An asparagine in a loop, just ahead of a helix, is the most distinctive residue of this site on a sterol-binding domain-containing protein from Bacillaceae. It can form hydrogen bonds through both its side-chain amide and its backbone. Beyond it lies a largely helical surface that mixes nonpolar and charged side chains. A 64-residue helical minibinder was mutated against this site, and each round was built on and compared with the incumbent, the best design up to that point. All structures here were modeled, and every effect on binding should be read as a prediction drawn from them.

Target sequence: MTSAIENYTIQEISKKTATLMNEQPGPIKELGITYQFTIIDEDYAFQMHFDHGVVTVHEELSYEPACTLFLSGKSFKKLLIGQLNGTAAYMMGKLKVNGSLVHAIKMEGLLRQYELGRYFEK

Starting binder: SEKERAEATVKLYLKLAKELAEAGAPIALDLLIRNFVETVEDAGFSPEYDKLFKDAYNEMKSLQ

Computed backbone of the complex, before any changes:
Amino acid sequence: MTSAIENYTIQEISKKTATLMNEQPGPIKELGITYQFTIIDEDYAFQMHFDHGVVTVHEELSYEPACTLFLSGKSFKKLLIGQLNGTAAYMMGKLKVNGSLVHAIKMEGLLRQYELGRYFEK
Amino acid sequence: SEKERAEATVKLYLKLAKELAEAGAPIALDLLIRNFVETVEDAGFSPEYDKLFKDAYNEMKSLQ
């Protein structure tokens, strides 16, 4: 089953991901954290703010993020659908992290738990 | 060098595994261990490093 996530903008992906997580809030019930994703080749950044079972997306970057991931749009799409080995990407310089790498690995695991690739087929 | 790359890989993964265990993050720890295996397999290290990687793998598994 091959995802067509490349047909989506980063903005569309972030909104759809938040919607899906809010519809299935089990894995985010214990989260109280803000992540930032800075898409280095598209002049775009957004935050995912998690508050105990609810996630909201913020393009104004109003929160102090615990973890900021800097990556290309292509790498972000791979990360989102569970096709990026995040620690390997970090070692290769394809992913930069401001904040805790522990939080970055937790985000990678969270995204894989949702199996999001099937929601971007068309 | 190949030796330095092998040792740096093990050092980073062991450090992160210990931090994830201390943080009570078993899902993330399991993912890290699986990513370690993938990283080592993709890198194609000489067989002389097999024991180094096996020992690191076992150490990370012991944290689960």

In the starting model, the binder's first helix supplied mostly nonpolar contacts. Its T9, L12 and Y13 lay over the target patch formed by T87, Y90 and M91, while its L16, E19 and L20 covered the target's L101, V102 and I105. On the binder's second helix, I27 met target Q113, A28 met I105 and K106, and L31 met E108 and R112. Farther along that helix, N35, E38 and T39 all hydrogen-bonded to the target's loop asparagine, N85.

When T39->I was introduced in round 1, the predicted verdict for binding was impairment. The threonine had hydrogen-bonded to target N85, whereas isoleucine only rested against N85 and A88. Elsewhere, binder Y13 gained a hydrogen bond to target T87, and binder L12 lost contact with that residue. Both threonine and isoleucine are β-branched, but only threonine has a hydroxyl, so the likely cost was giving up a polar partner for N85. The starting design remained the incumbent.

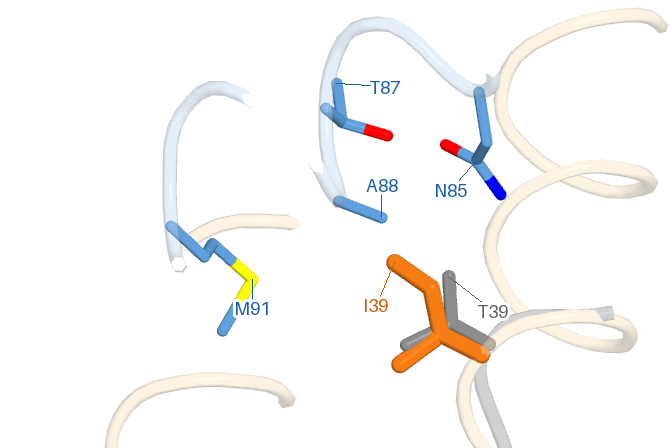
T39->I is shown with target N85, T87, A88 and M91, with the old side chain in gray, the new one in orange and the target's residues in blue. Dashes in these pictures mark polar contacts in a single prediction; the discussion ignores those that don't recur across predictions.

In round 2 the binder was changed by L16->Y + E19->D, and a large impairment of predicted binding followed. In the incumbent, L16 sat against target L101 and I105, and E19 against V102. The variant could not be placed on the target with confidence, so its contacts were unknown. Tyrosine may have been too bulky or polar for that aliphatic patch, and aspartate has less carbon chain to lay against a valine, but the two effects could not be separated.

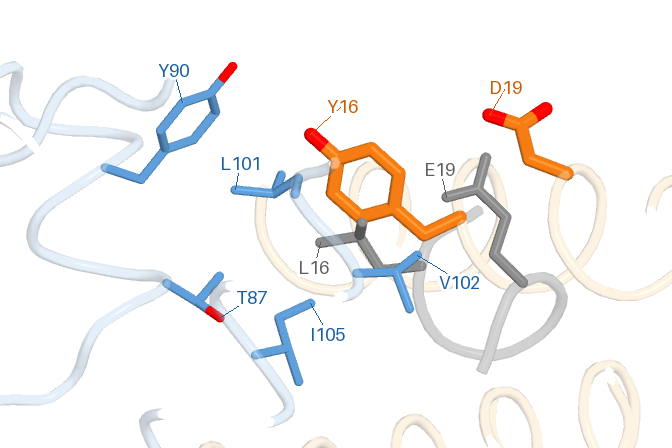
L16->Y + E19->D is shown with target T87, Y90, L101, V102 and I105.

The computed effect of L32->R in round 3, judged against the incumbent, was a large reduction in binding. This leucine on the second helix had only grazed target T87 and I105, yet with arginine there the model found no reliable binding arrangement. Such light contacts did not explain the size of the loss. Possibly a long, charged side chain had no room between the binder's helices and the target surface.

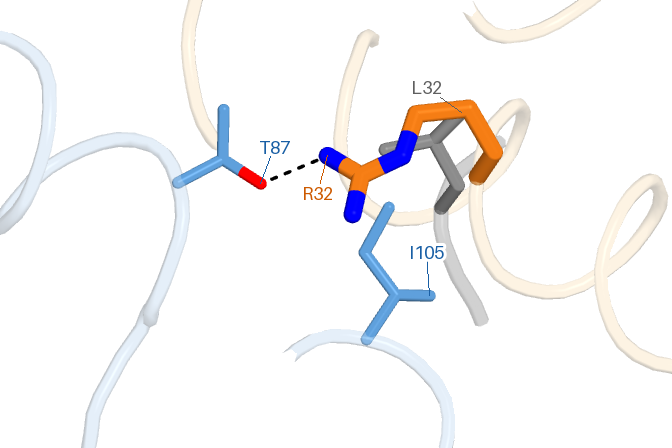
L32->R is shown with target T87 and I105.

With Y13->L + A28->R introduced in round 4, the modeled verdict was severe impairment. Binder Y13 had leaned on target T87, and A28 had fitted against I105 and K106. No trustworthy complex emerged for the variant. Leucine removed an aromatic ring and its hydroxyl, while arginine put bulk and positive charge beside a target lysine. Either mutation could have been responsible.

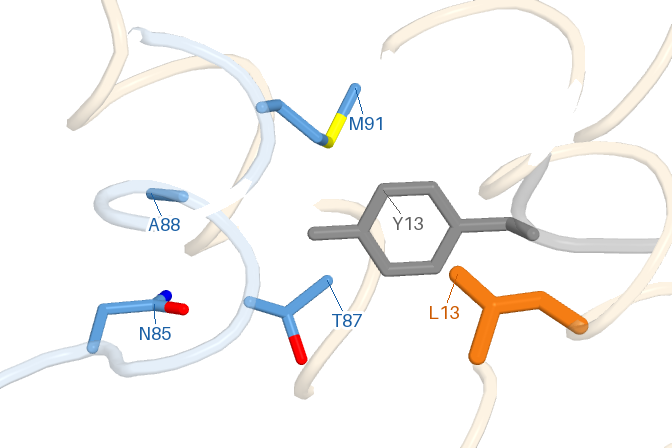
The Y13->L mutation is shown with target N85, T87, A88 and M91.

Round 5 changed the binder by E19->G, and what followed was weaker predicted binding. Glutamate had lain against target V102, which glycine hardly reached, and a new contact between binder L20 and target K106 did not make up the difference. A charged residue can still pack through its methylene groups, and that was probably glutamate's role here. Glycine also tends to destabilize helices, which may have added to the loss.

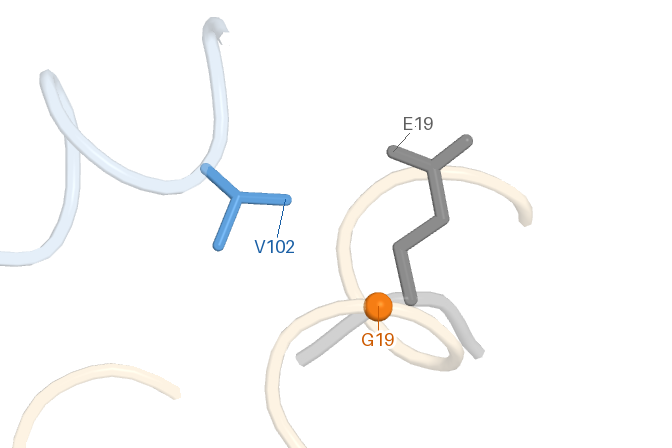
E19->G is shown with target V102.

Against the incumbent, the effect of E19->Y + N35->V in round 6 was a steep drop in expected binding. Besides the contact of E19 with target V102, the pair disturbed a polar hub: binder N35 had rested on target N85, with a backbone hydrogen bond to it and another hydrogen bond to E108. The variant's position on the target was uncertain. Valine's side chain cannot hydrogen-bond, which offered a plausible explanation, although the tyrosine could not be excluded as a cause.

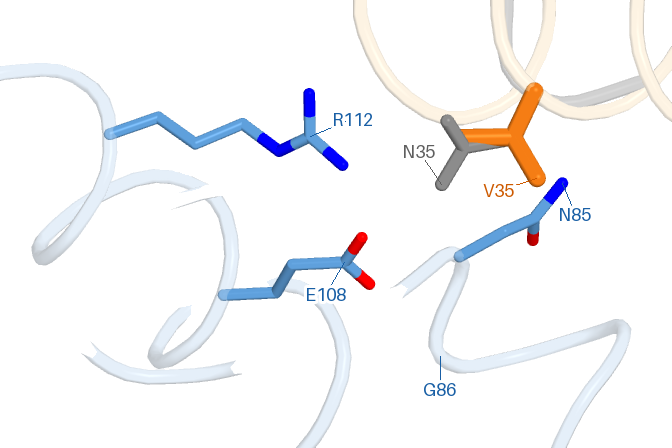
The N35->V mutation is shown with target N85, G86, E108 and R112, with the variant laid onto the earlier design's pose.

When L31->W was introduced in round 7, binding was predicted to suffer greatly. The leucine had nestled against target E108 and R112, whose side chains offer nonpolar stems despite their charged tips. With tryptophan, no dependable model of the complex was obtained. The broad, rigid indole was probably more than this space could hold.

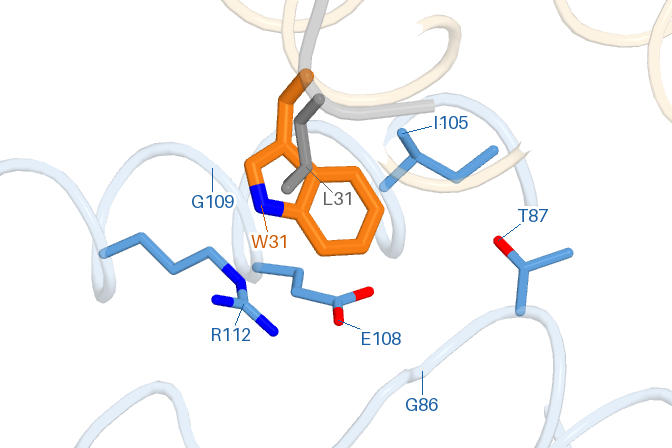
L31->W is shown with target G86, T87, I105, E108, G109 and R112.

The binder was changed by L12->I in round 8, and the computed result was a large impairment. Leucine had touched target T87, Y90 and M91, and isoleucine kept Y90 and M91 but lost T87. That loss alone hardly accounted for the outcome, since the same contact had disappeared in round 1 with a smaller penalty. The two residues are isomers, so shape may have mattered: isoleucine branches closer to the backbone and sits less comfortably in a helix.

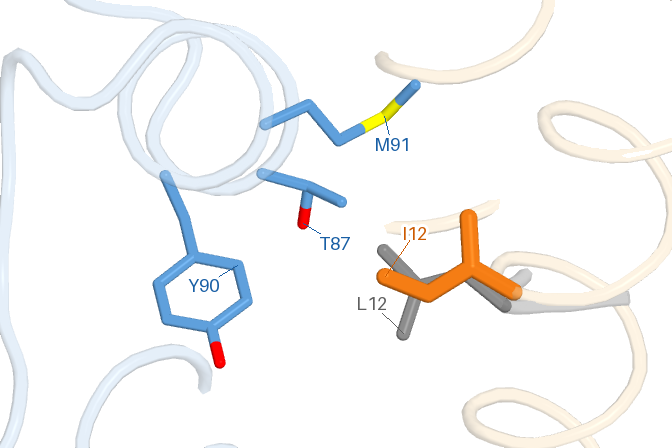
L12->I is shown with target T87, Y90 and M91.

The predicted effect of L12->T + L32->R in round 9 was binding far below the incumbent's. The leucines had contacted target T87, Y90 and M91 from position 12 and, lightly, T87 and I105 from position 32, and the variant yielded no convincing complex. Threonine shares isoleucine's β-branching and is more polar, but L32->R alone had already produced this kind of result, so the round said little about position 12.

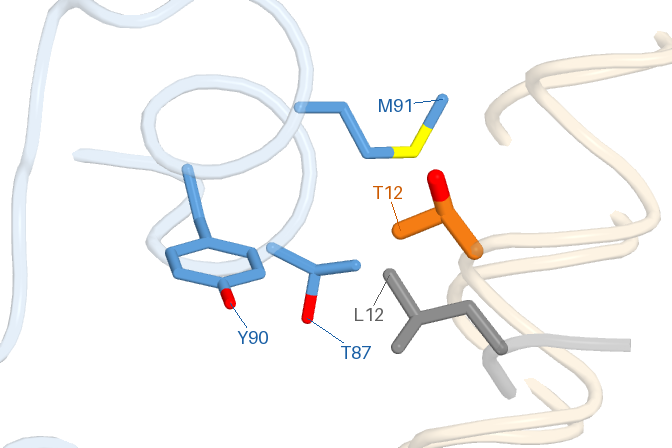
The L12->T mutation is shown with target T87, Y90 and M91.

With N35->Q introduced in round 10, the predicted verdict for binding was a large improvement. Glutamine kept the packing and backbone hydrogen bond with target N85 and the hydrogen bond to E108, and it added a hydrogen bond to T87. Its extra methylene apparently let the same amide group reach a further partner. Binder Y13 also gained a hydrogen bond to T87, while binder T9 eased away from M91 and L12 from T87. The shifts at Y13 and L12 had also appeared in round 1, which pointed to the glutamine's own bonding as the likelier source of the gain. This variant became the incumbent.

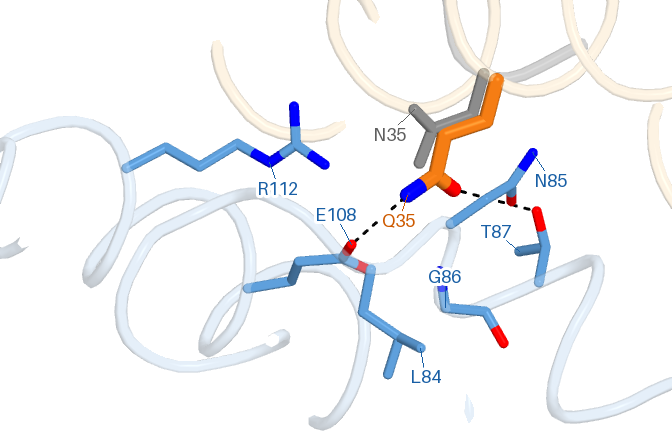
N35->Q is shown with target L84, N85, G86, T87, E108 and R112.

In round 11 the new incumbent was changed by L20->F, and modeled binding fell sharply. Binder L20 had packed against target V102 and I105, and the phenylalanine variant could not be docked reliably. Both residues are hydrophobic, so size and shape were the probable issue, with a flat ring fitting poorly against those branched side chains.

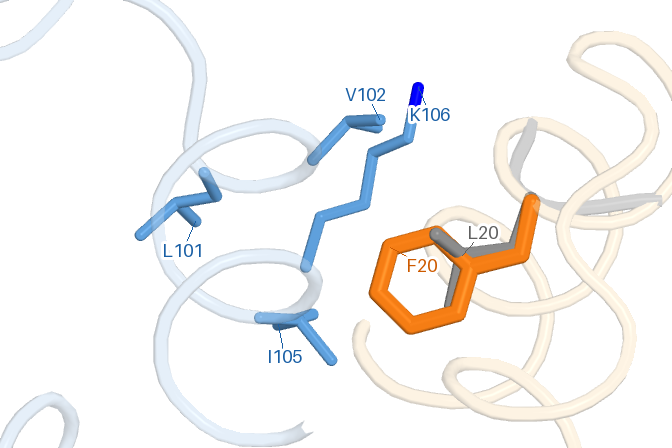
L20->F is shown with target L101, V102, I105 and K106, with the variant laid onto the earlier design's pose.

Judged against the incumbent, the effect of T9->I + L52->K in round 12 was an improvement in predicted binding. Position 9 only brushed target M91 before and after, and position 52, on the third helix, had no lasting contact with the target in either form. The contacts therefore did not explain the gain. Isoleucine may have suited the nearby methionine, or lysine may have helped the binder's own surface, but neither was tested alone. Both were carried forward with Q35.

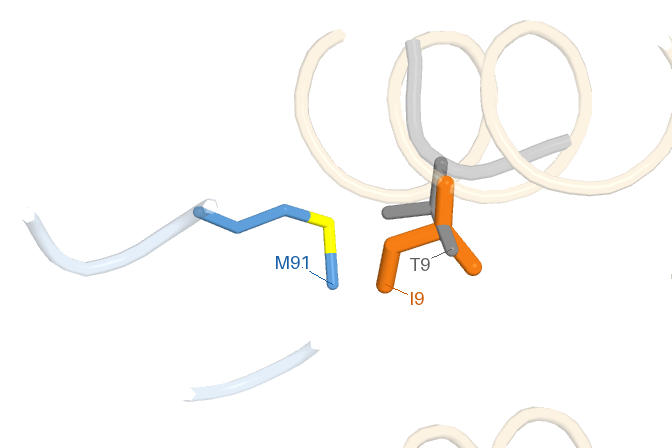
The T9->I mutation is shown with target M91.

When L16->N + L20->V was introduced in round 13, the computed verdict was heavy impairment. Together these leucines had covered target L101, V102 and I105, and without them the binder's placement was unresolved. Asparagine brought a polar amide to a nonpolar patch, and valine shortened the reach from position 20. Each plausibly weakened the packing, though their shares were unknown.

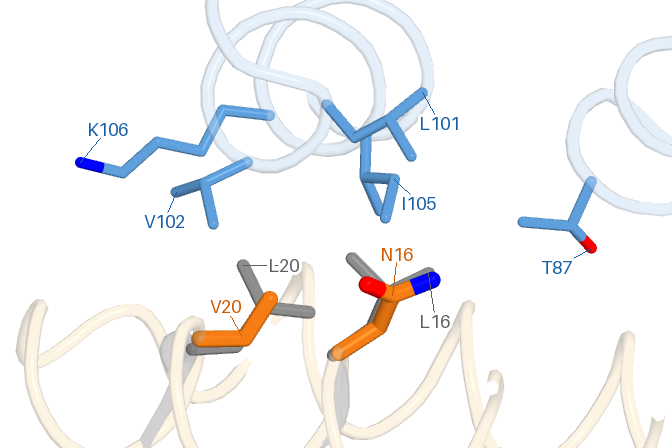
L16->N + L20->V is shown with target T87, L101, V102, I105 and K106, with the variant laid onto the earlier design's pose.

Round 14 changed the binder by L16->A, and a large loss of predicted binding followed. The leucine had filled the space against target L101 and I105, and the alanine variant gave no credible complex. Alanine favors helices and is too small to clash, so missing nonpolar bulk was the likeliest cause. This round isolated position 16 and, together with the paired tyrosine and asparagine variants, suggested a need for a nonpolar side chain of about leucine's size.

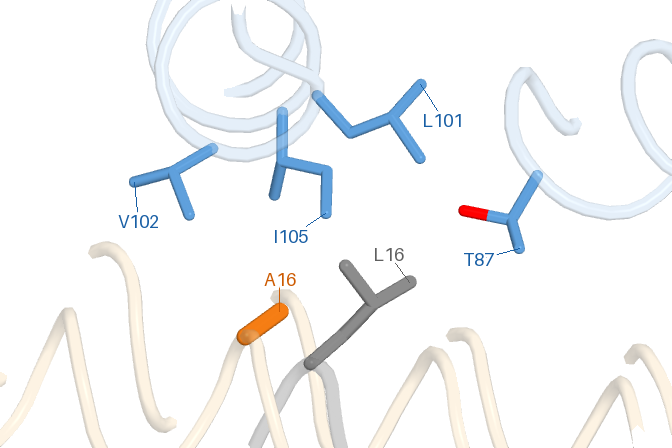
L16->A is shown with target T87, L101, V102 and I105.

The modeled effect of A25->Q + L32->Y in round 15 was a large reduction in binding relative to the incumbent. Binder A25, in the loop between the first two helices, had rested on target K106, while L32 skimmed T87 and I105. The variant had no well-defined position on the target. Both mutations added size and polarity. Crowding at position 32 would agree with the arginine results, but the glutamine might have contributed as well.

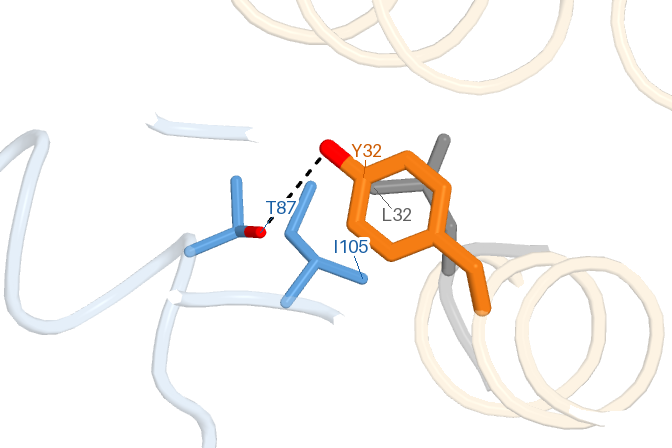
The L32->Y mutation is shown with target T87 and I105.

With I27->N + E38->Q introduced in round 16, the predicted verdict for binding was essentially no change. In the incumbent, I27 only just reached target G109 and Q113, and asparagine made no persistent contact. Position 38 remained in slight contact with target N85 as either glutamate or glutamine. Both positions seemed peripheral by this stage, which would explain the tolerance. The incumbent was kept.

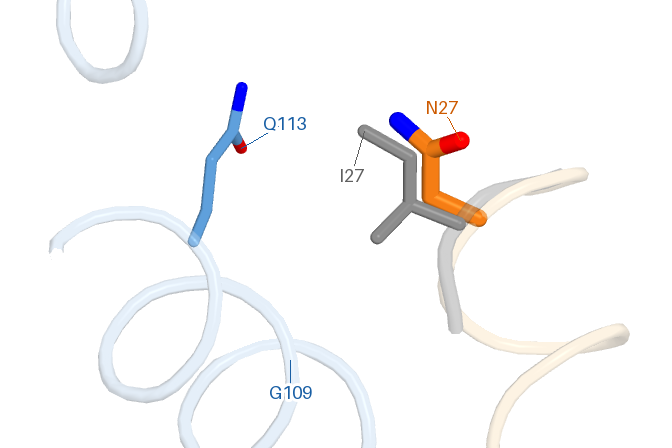
The I27->N mutation is shown with target G109 and Q113.

The best design overall was the one from round 12, carrying T9->I + N35->Q + L52->K. It was predicted to bind far better than the starting design, and its interface was modeled with confidence.

Final binder: SEKERAEAIVKLYLKLAKELAEAGAPIALDLLIRQFVETVEDAGFSPEYDKKFKDAYNEMKSLQ

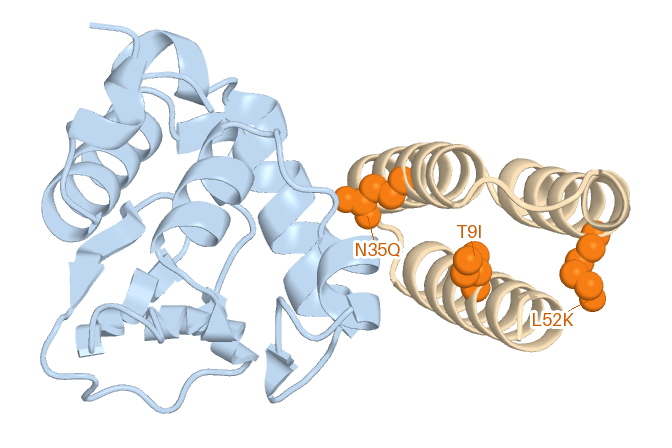
The whole final complex is shown with the target in pale blue, the binder in pale orange and the side chains that differ from the start as orange spheres.

For this target, the predictions favored polar partners around N85 and closely fitted nonpolar side chains along its helices. On the polar side, that meant glutamine at binder position 35, reaching target N85, T87 and E108, and threonine at 39, hydrogen-bonding to N85. The retained Y13 hydrogen-bonded to target T87 and packed against T87 and M91. On the nonpolar side, the models favored leucine at binder position 12 against target M91, at 16 and 20 over L101, V102 and I105, at 31 against E108 and R112, and at 32 despite its faint contacts. Position 19 appeared to need enough side chain to reach target V102. Small alanines stayed at binder positions 25 and 28 beside target K106, though larger residues were tried there only in pairs. I9 and K52 were favored as a pair, and positions 27 and 38 looked tolerant. The predictions argued against large aromatics at 20 or 31, arginine at 32, β-branching at 12, trimming 16 or 19, and replacing the polar partners of N85 with purely nonpolar side chains.